# Fitting a nanobody to a charged and greasy surface

How can one binder satisfy both arginines, which need polar partners when buried, and the greasy side chains beside them? That is the problem posed by this site on a C_GCAxxG_C_C family protein from Eubacteriales.

The target: MGYEEIARANHRGGNNCSVSLYKTFATKLGMSEEEAARIAPPPRSEGGKCGGYLAGRKIVETLKPEAAEEFEKRFHEINGDDKCASLIMKRRLQGKNCNDLVGETAEIIESLLKSDVR

The starting nanobody: QVKLEESGGGLVQAGGSLRLSCAASGSDLSIFVNGWFRQAPGKEREFVADINVDEGLLYYADSVKGRFTIYRDNYKNTVYLQMNSLKPEDTAVYYCNAIDLDTEQDYWGQGTQVTVSS

Structure prediction before any mutation:
Amino acid sequence: MGYEEIARANHRGGNNCSVSLYKTFATKLGMSEEEAARIAPPPRSEGGKCGGYLAGRKIVETLKPEAAEEFEKRFHEINGDDKCASLIMKRRLQGKNCNDLVGETAEIIESLLKSDVR
Amino acid sequence: QVKLEESGGGLVQAGGSLRLSCAASGSDLSIFVNGWFRQAPGKEREFVADINVDEGLLYYADSVKGRFTIYRDNYKNTVYLQMNSLKPEDTAVYYCNAIDLDTEQDYWGQGTQVTVSS
Repeated sequence: MGYEEIARANHRGGNNCSVSLYKTFATKLGMSEEEAARIAPPPRSEGGKCGGYLAGRKIVETLKPEAAEEFEKRFHEINGDDKCASLIMKRRLQGKNCNDLVGETAEIIESLLKSDVR
Repeated sequence: QVKLEESGGGLVQAGGSLRLSCAASGSDLSIFVNGWFRQAPGKEREFVADINVDEGLLYYADSVKGRFTIYRDNYKNTVYLQMNSLKPEDTAVYYCNAIDLDTEQDYWGQGTQVTVSS
């Protein structure tokens, strides 16, 4: 099961986007899922920013800091924004939801962790 | 616990107008994304409009642009959908929705029937 599928399942299990991503990558981060849930960035922190964005950024910064700028680029290319209300509303207009955001973000993280950034 | 209660539905002639109301209790909706969806018999629920007052964001489905207006009265903690120039294809059960941006929890009303006769 790939990280996208795990992240979507965590979100369907009742976790917000941030906690869903942190639980998904908990083993790589060297922590339990309980610890991941406690330390995942709160949604709307940093001026209303999306929890999926905040978690994704922090996971990449922790695991592969040299890829952090590329995470920013790819997230914004796909989403056009990092604000929680804007992302939810744009996706609802397109018939998508936060589960899709979580899955897509996990896929970005996995891709960056696998890539050779040399 | 957030509760949503729709009102204002009914039978109206094509070309007429209705205003739907969604009164919220249990939380202040100012930090929520508030929306309206509708479902006609045998069809999937579809997005109509949403609003977030804090970010000043409004979106409408193409099928209702120029005819429907979503707005919020923060004092009454109520979201409205003004529906003008109604068509028979607008016939559906209309559902009020709120998303808590901190928890990403959806809340839904029970729905109100709108029937537009030709």

Every structure and outcome here is a model's prediction, unverified by measurement. Numbering runs sequentially along each chain, not by an antibody scheme. Each round mutates the parent, the best nanobody so far.

## CDR2 and CDR3

Would N52Q+L101I outcompete the parent? No, it is predicted to lose, and its placement is uncertain. In the parent, Asn52 rests against the target's Ala85 and Met89, and Leu101 against Arg44, Cys84 and Ala85. A longer amide or a β-branched side chain may fit poorly.

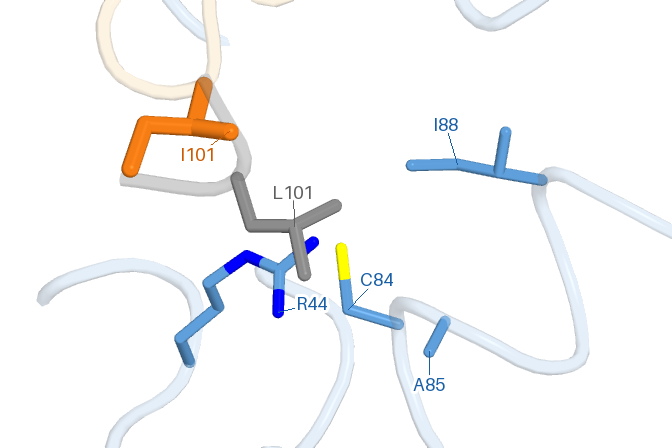
L101I beside target Arg44, Cys84, Ala85 and Ile88, with the old side chain gray, the new one orange and target residues blue. Only one of the repeated predictions is pictured each time, with dashes for its possible hydrogen bonds; a bond that most other predictions lack is treated as absent in the text.

Does L101A+T103S bind less or more avidly? More avidly, the model predicts, so it becomes the parent. Ala101 trades leucine's packing for a backbone hydrogen bond to target Arg44, while the binder's Phe32 now meets Arg44, Cys84 and Ala85, perhaps using the vacated space. Ser103, like the threonine, only grazes the target, and binder Asp102 loses its salt bridge to Arg44. Neither mutation alone can claim the gain.

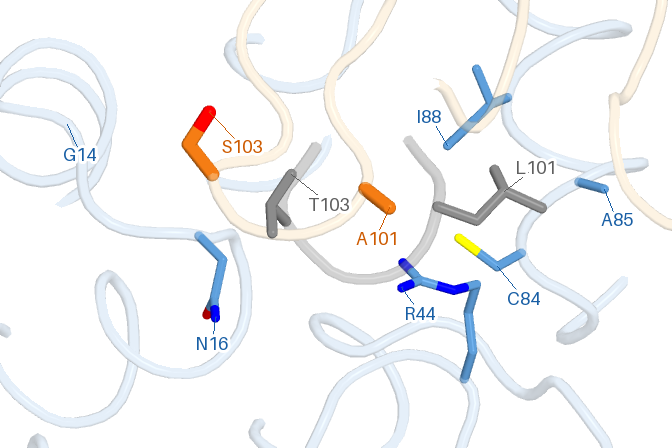
L101A+T103S with target Gly14, Asn16, Arg44, Cys84, Ala85 and Ile88.

## Around the target's Arg92 and Ala85

Should we count D50W+S103L as a gain in binding? No, as a large predicted loss, with no reliable pose. The parent's Asp50 touches target Met89 and forms a salt bridge with Arg92, which bulky, neutral tryptophan cannot do. Ser103 has little contact to lose.

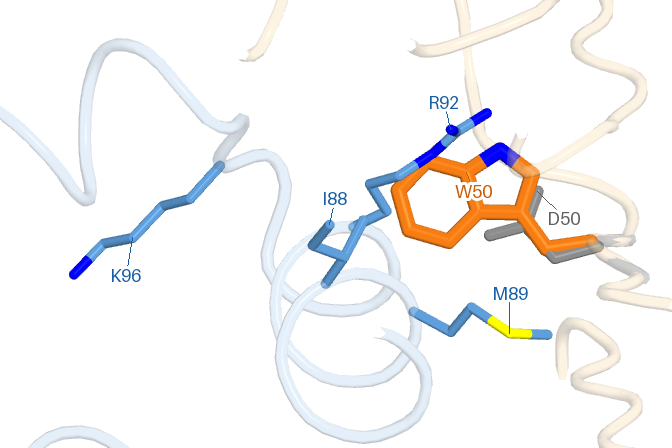
D50W, laid onto the parent's pose, with target Ile88, Met89, Arg92 and Lys96.

Is D50E+N97D predicted to be an improvement? No, a long step backward, without a dependable pose. The binder's Asp50 and Asn97 both engage target Arg92, the latter by a hydrogen bond. This variant offers more negative charge, so reach and geometry probably matter too.

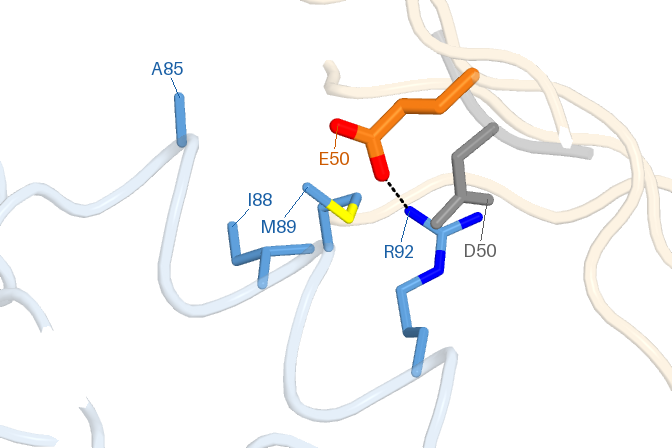
D50E with target Ala85, Ile88, Met89 and Arg92.

Does F32Y+D106N reduce affinity? Yes, predicted affinity falls sharply, and the placement is doubtful. The parent's Phe32 lies against target Arg44, Cys84, Ala85 and Ile88, while Asp106 makes another salt bridge to Arg92. One mutation adds a hydroxyl and the other removes a charge; this round cannot separate them.

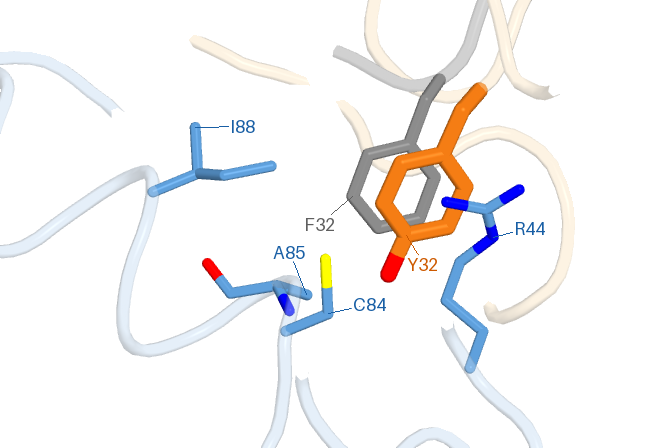
F32Y with target Arg44, Cys84, Ala85 and Ile88.

Where does D50V+N52F stand against the parent? Far behind in predicted binding, with no trustworthy pose. Valine cannot pair with target Arg92 as Asp50 does, and phenylalanine may crowd the spot where Asn52 meets target Ala85.

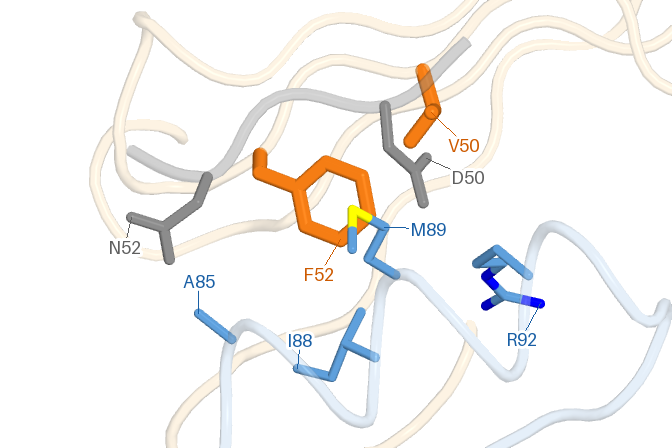
D50V+N52F with target Ala85, Ile88, Met89 and Arg92.

Would F32V+D106Y outcompete the parent? No, it is expected to lose badly, and the model cannot place it reliably. Valine is probably too short to cover the target from Arg44 to Ile88 as Phe32 does, and tyrosine lacks Asp106's charge for Arg92.

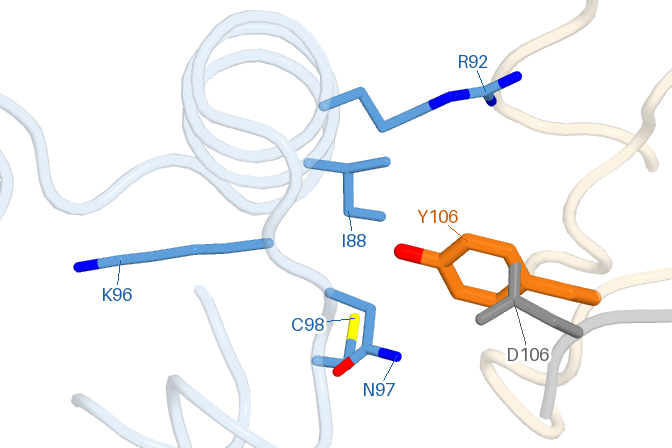
D106Y with target Ile88, Arg92, Lys96, Asn97 and Cys98.

## The loops facing the target's Met89 and Arg44

Does I51T+A101P bind less or more avidly? Much less avidly by prediction, and in no clear pose. Ile51 only brushes target Met89, but Ala101 bonds through its backbone to Arg44. Proline restricts the backbone and lacks an amide hydrogen, which could disturb that arrangement.

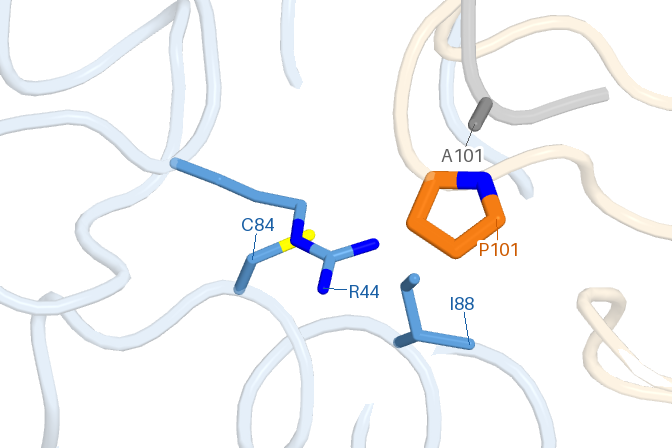
A101P with target Arg44, Cys84 and Ile88.

Is L57G+S103N a gain-of-binding variant? No, it loses binding in the model. Gly57 keeps only a trace of leucine's contact with target Met89, and binder Tyr59 leaves Lys90. Asn103 skims target His11, Gly14, Asn15 and Asn16 just as serine does, so lost nonpolar packing is the likelier cause.

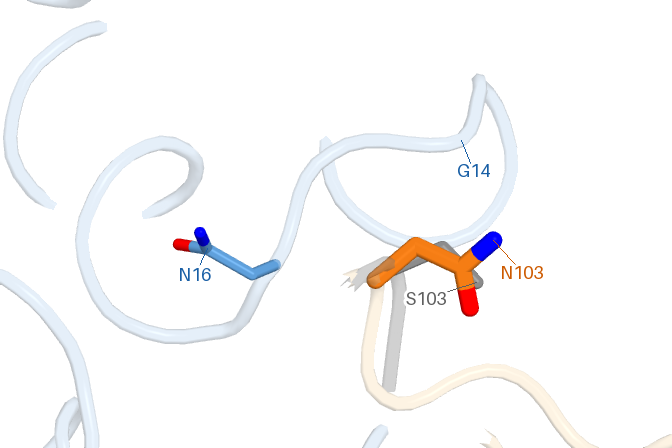
S103N with target Gly14 and Asn16.

Does A101D+Q105I improve on the parent? No, it is a large predicted setback, with an uncertain pose. The parent's Gln105 touches target Gly14 and hydrogen-bonds to His11 and the backbones of His11 and Asn15, bonds an isoleucine side chain cannot make. Aspartate might suit Arg44, near Ala101, yet it does not rescue this pair.

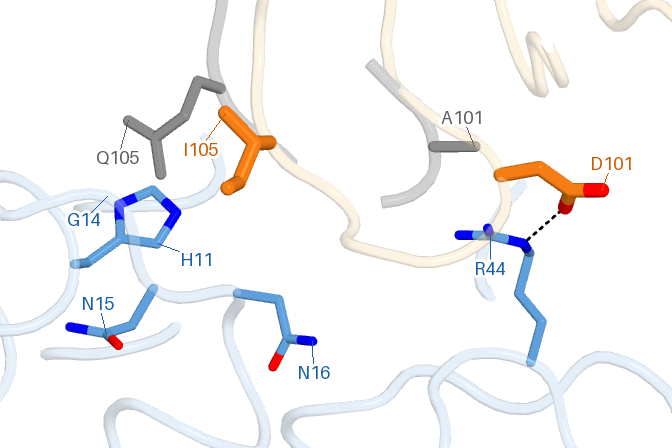
A101D+Q105I with target His11, Gly14, Asn15, Asn16 and Arg44.

## The target helix from Cys84 to Leu93

Does D50F+Y59I weaken affinity? Yes, greatly, according to the model, which settles on no pose. Asp50's partnership with target Arg92 is again sacrificed, and isoleucine replaces the broad Tyr59 ring lying across target Met89, Lys90 and Leu93.

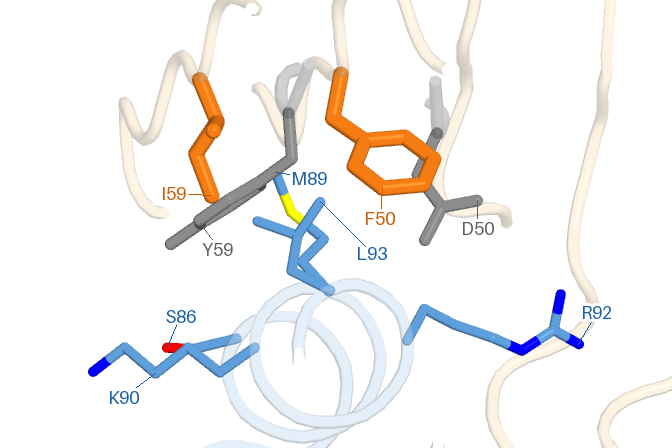
D50F+Y59I with target Ser86, Met89, Lys90, Arg92 and Leu93.

Where would you place N97R+D106N relative to the parent? Far behind in computed binding, with no convincing pose. The binder's Asn97 and Asp106 both hold target Arg92. Adding a positive charge while removing a negative one plausibly turns attraction into repulsion.

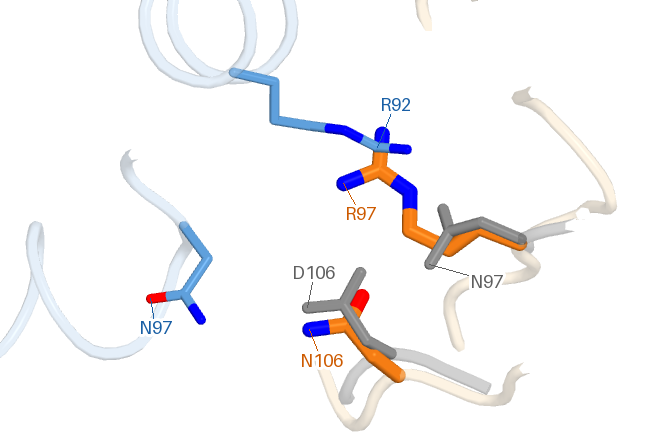
N97R+D106N, laid onto the parent's pose, with target Arg92 and Asn97.

Would F32Y+I99L outcompete the parent? Yes, plausibly it would, by the model's estimate, and it becomes the new parent. Tyr32 keeps phenylalanine's contacts and adds a hydrogen bond to the backbone of target Ala85. Leu99 packs against target Ile88 and Cys98, whereas isoleucine leaned on Arg92, and binder Asp102 gains a backbone hydrogen bond to Asn16. The credit belongs to the pair, but tyrosine's acceptance here casts suspicion on D106N in the earlier F32Y+D106N loss.

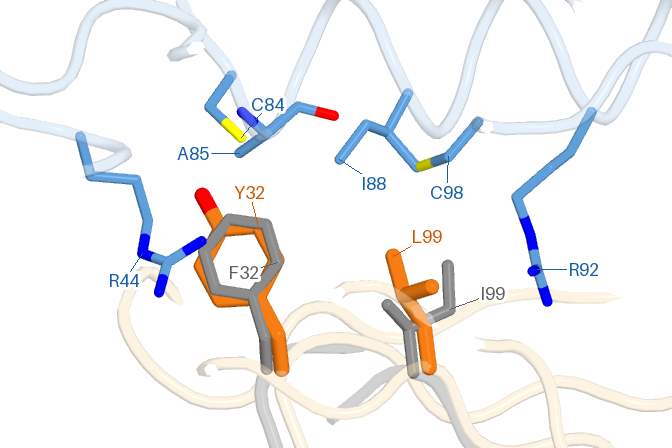
F32Y+I99L with target Arg44, Cys84, Ala85, Ile88, Arg92 and Cys98.

## Around the target's Asn16 and Arg44

Does D50Q+E104L bind less or more avidly? Far less avidly, the model suggests, without a secure pose. The parent's Glu104 forms a salt bridge with target Arg44, hydrogen-bonds to His11 and the Cys17 backbone, and nestles against Asn16, Cys17 and Pro43. With Asp50 also neutralized, both Arg44 and Arg92 lose an acidic partner.

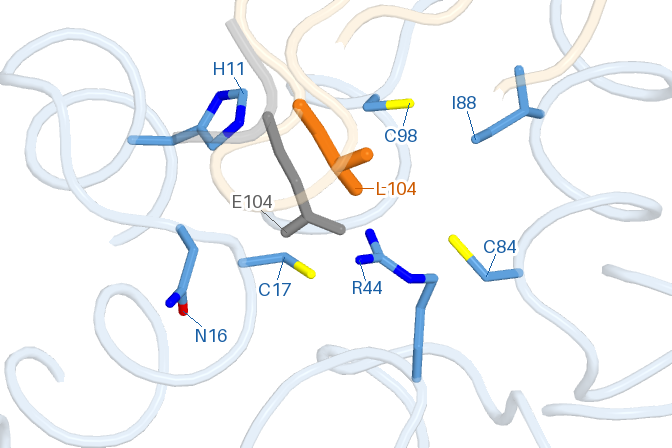
E104L with target His11, Asn16, Cys17, Arg44, Cys84, Ile88 and Cys98.

Should Y32N+S103L count as a gain in binding? No, the predicted loss is large. Asn32 merely grazes target Arg44, giving up tyrosine's packing and its bond to Ala85, while Leu103 stays peripheral. Binder Leu57, Tyr59 and Leu99 also shed contacts. New ones, including an Asp102 salt bridge to Arg44, apparently cannot make up for the missing ring.

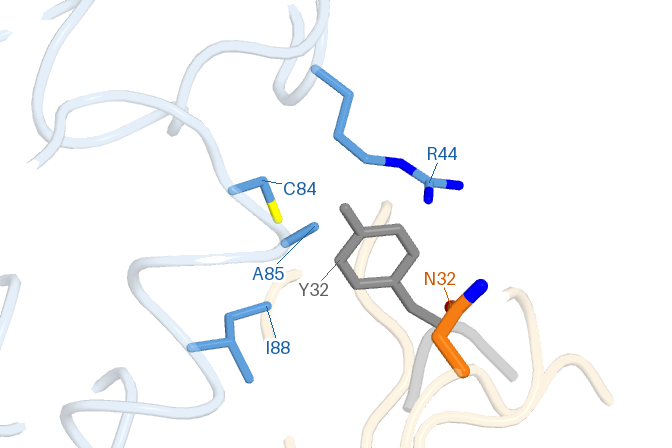
Y32N with target Arg44, Cys84, Ala85 and Ile88.

Is A101Y+D102L expected to be an improvement? No, a major step backward, with its placement in doubt. The parent's Ala101 and Asp102 bond through their backbones to target Arg44 and Asn16. Bulkier side chains could in principle keep such bonds, but may push the loop out of position.

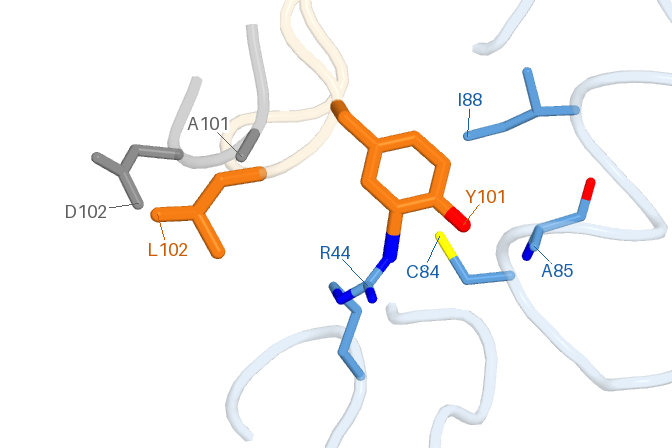
A101Y+D102L with target Arg44, Cys84, Ala85 and Ile88.

Does L99W+D102Q lower affinity? Yes, modelled affinity drops steeply. Trp99 keeps leucine's contacts with target Ile88 and Cys98 and also reaches Arg44 and Cys84. But Gln102 loses the backbone bond to Asn16, binder Tyr32 its bond to Ala85, and Leu57 its packing on Met89. The larger ring may pry its neighbors away.

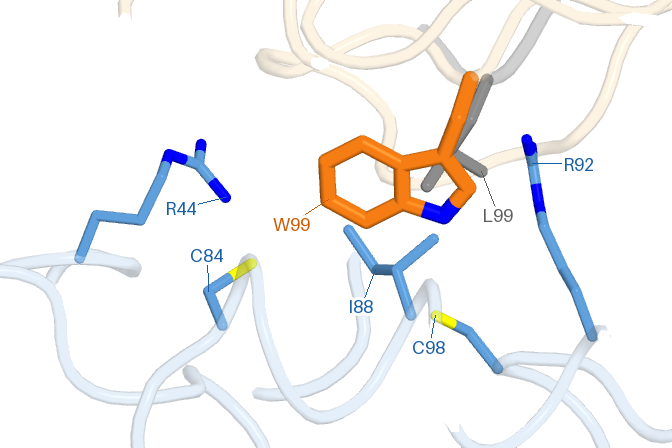
L99W with target Arg44, Cys84, Ile88, Arg92 and Cys98.

## What this surface asks of a binder

The best design carries L101A+T103S and F32Y+I99L. It is predicted to bind far better than the starting nanobody, with a confidently modelled interface.

Its sequence: QVKLEESGGGLVQAGGSLRLSCAASGSDLSIYVNGWFRQAPGKEREFVADINVDEGLLYYADSVKGRFTIYRDNYKNTVYLQMNSLKPEDTAVYYCNALDADSEQDYWGQGTQVTVSS

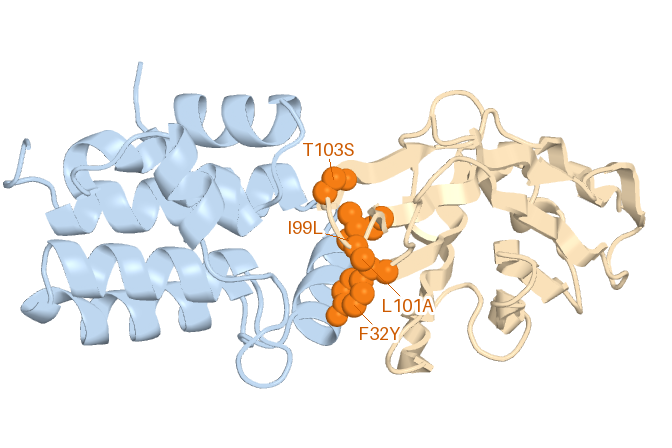
The whole final complex, with the target pale blue, the binder pale orange and side chains that differ from the start as orange spheres.

Because mutations come in pairs, each position's preference is an inference. The predictions favor meeting the target's Arg92 with the binder's acidic Asp50 and Asp106 and neutral, polar Asn97, and its Arg44 with Glu104. Binder Gln105 supplies hydrogen bonds around target His11 and Asn15.

For packing, they favor an aromatic ring at binder position 32, with tyrosine able to bond to target Ala85, and a medium-sized leucine at 99 against target Ile88. Small alanine suits 101, while binder Leu57 and Tyr59 cover target Met89.

They disfavor removing the binder's acids, lengthening Asp50, shrinking 32 or 57, crowding 99 or 101, and placing positive charge beside the target's Arg92.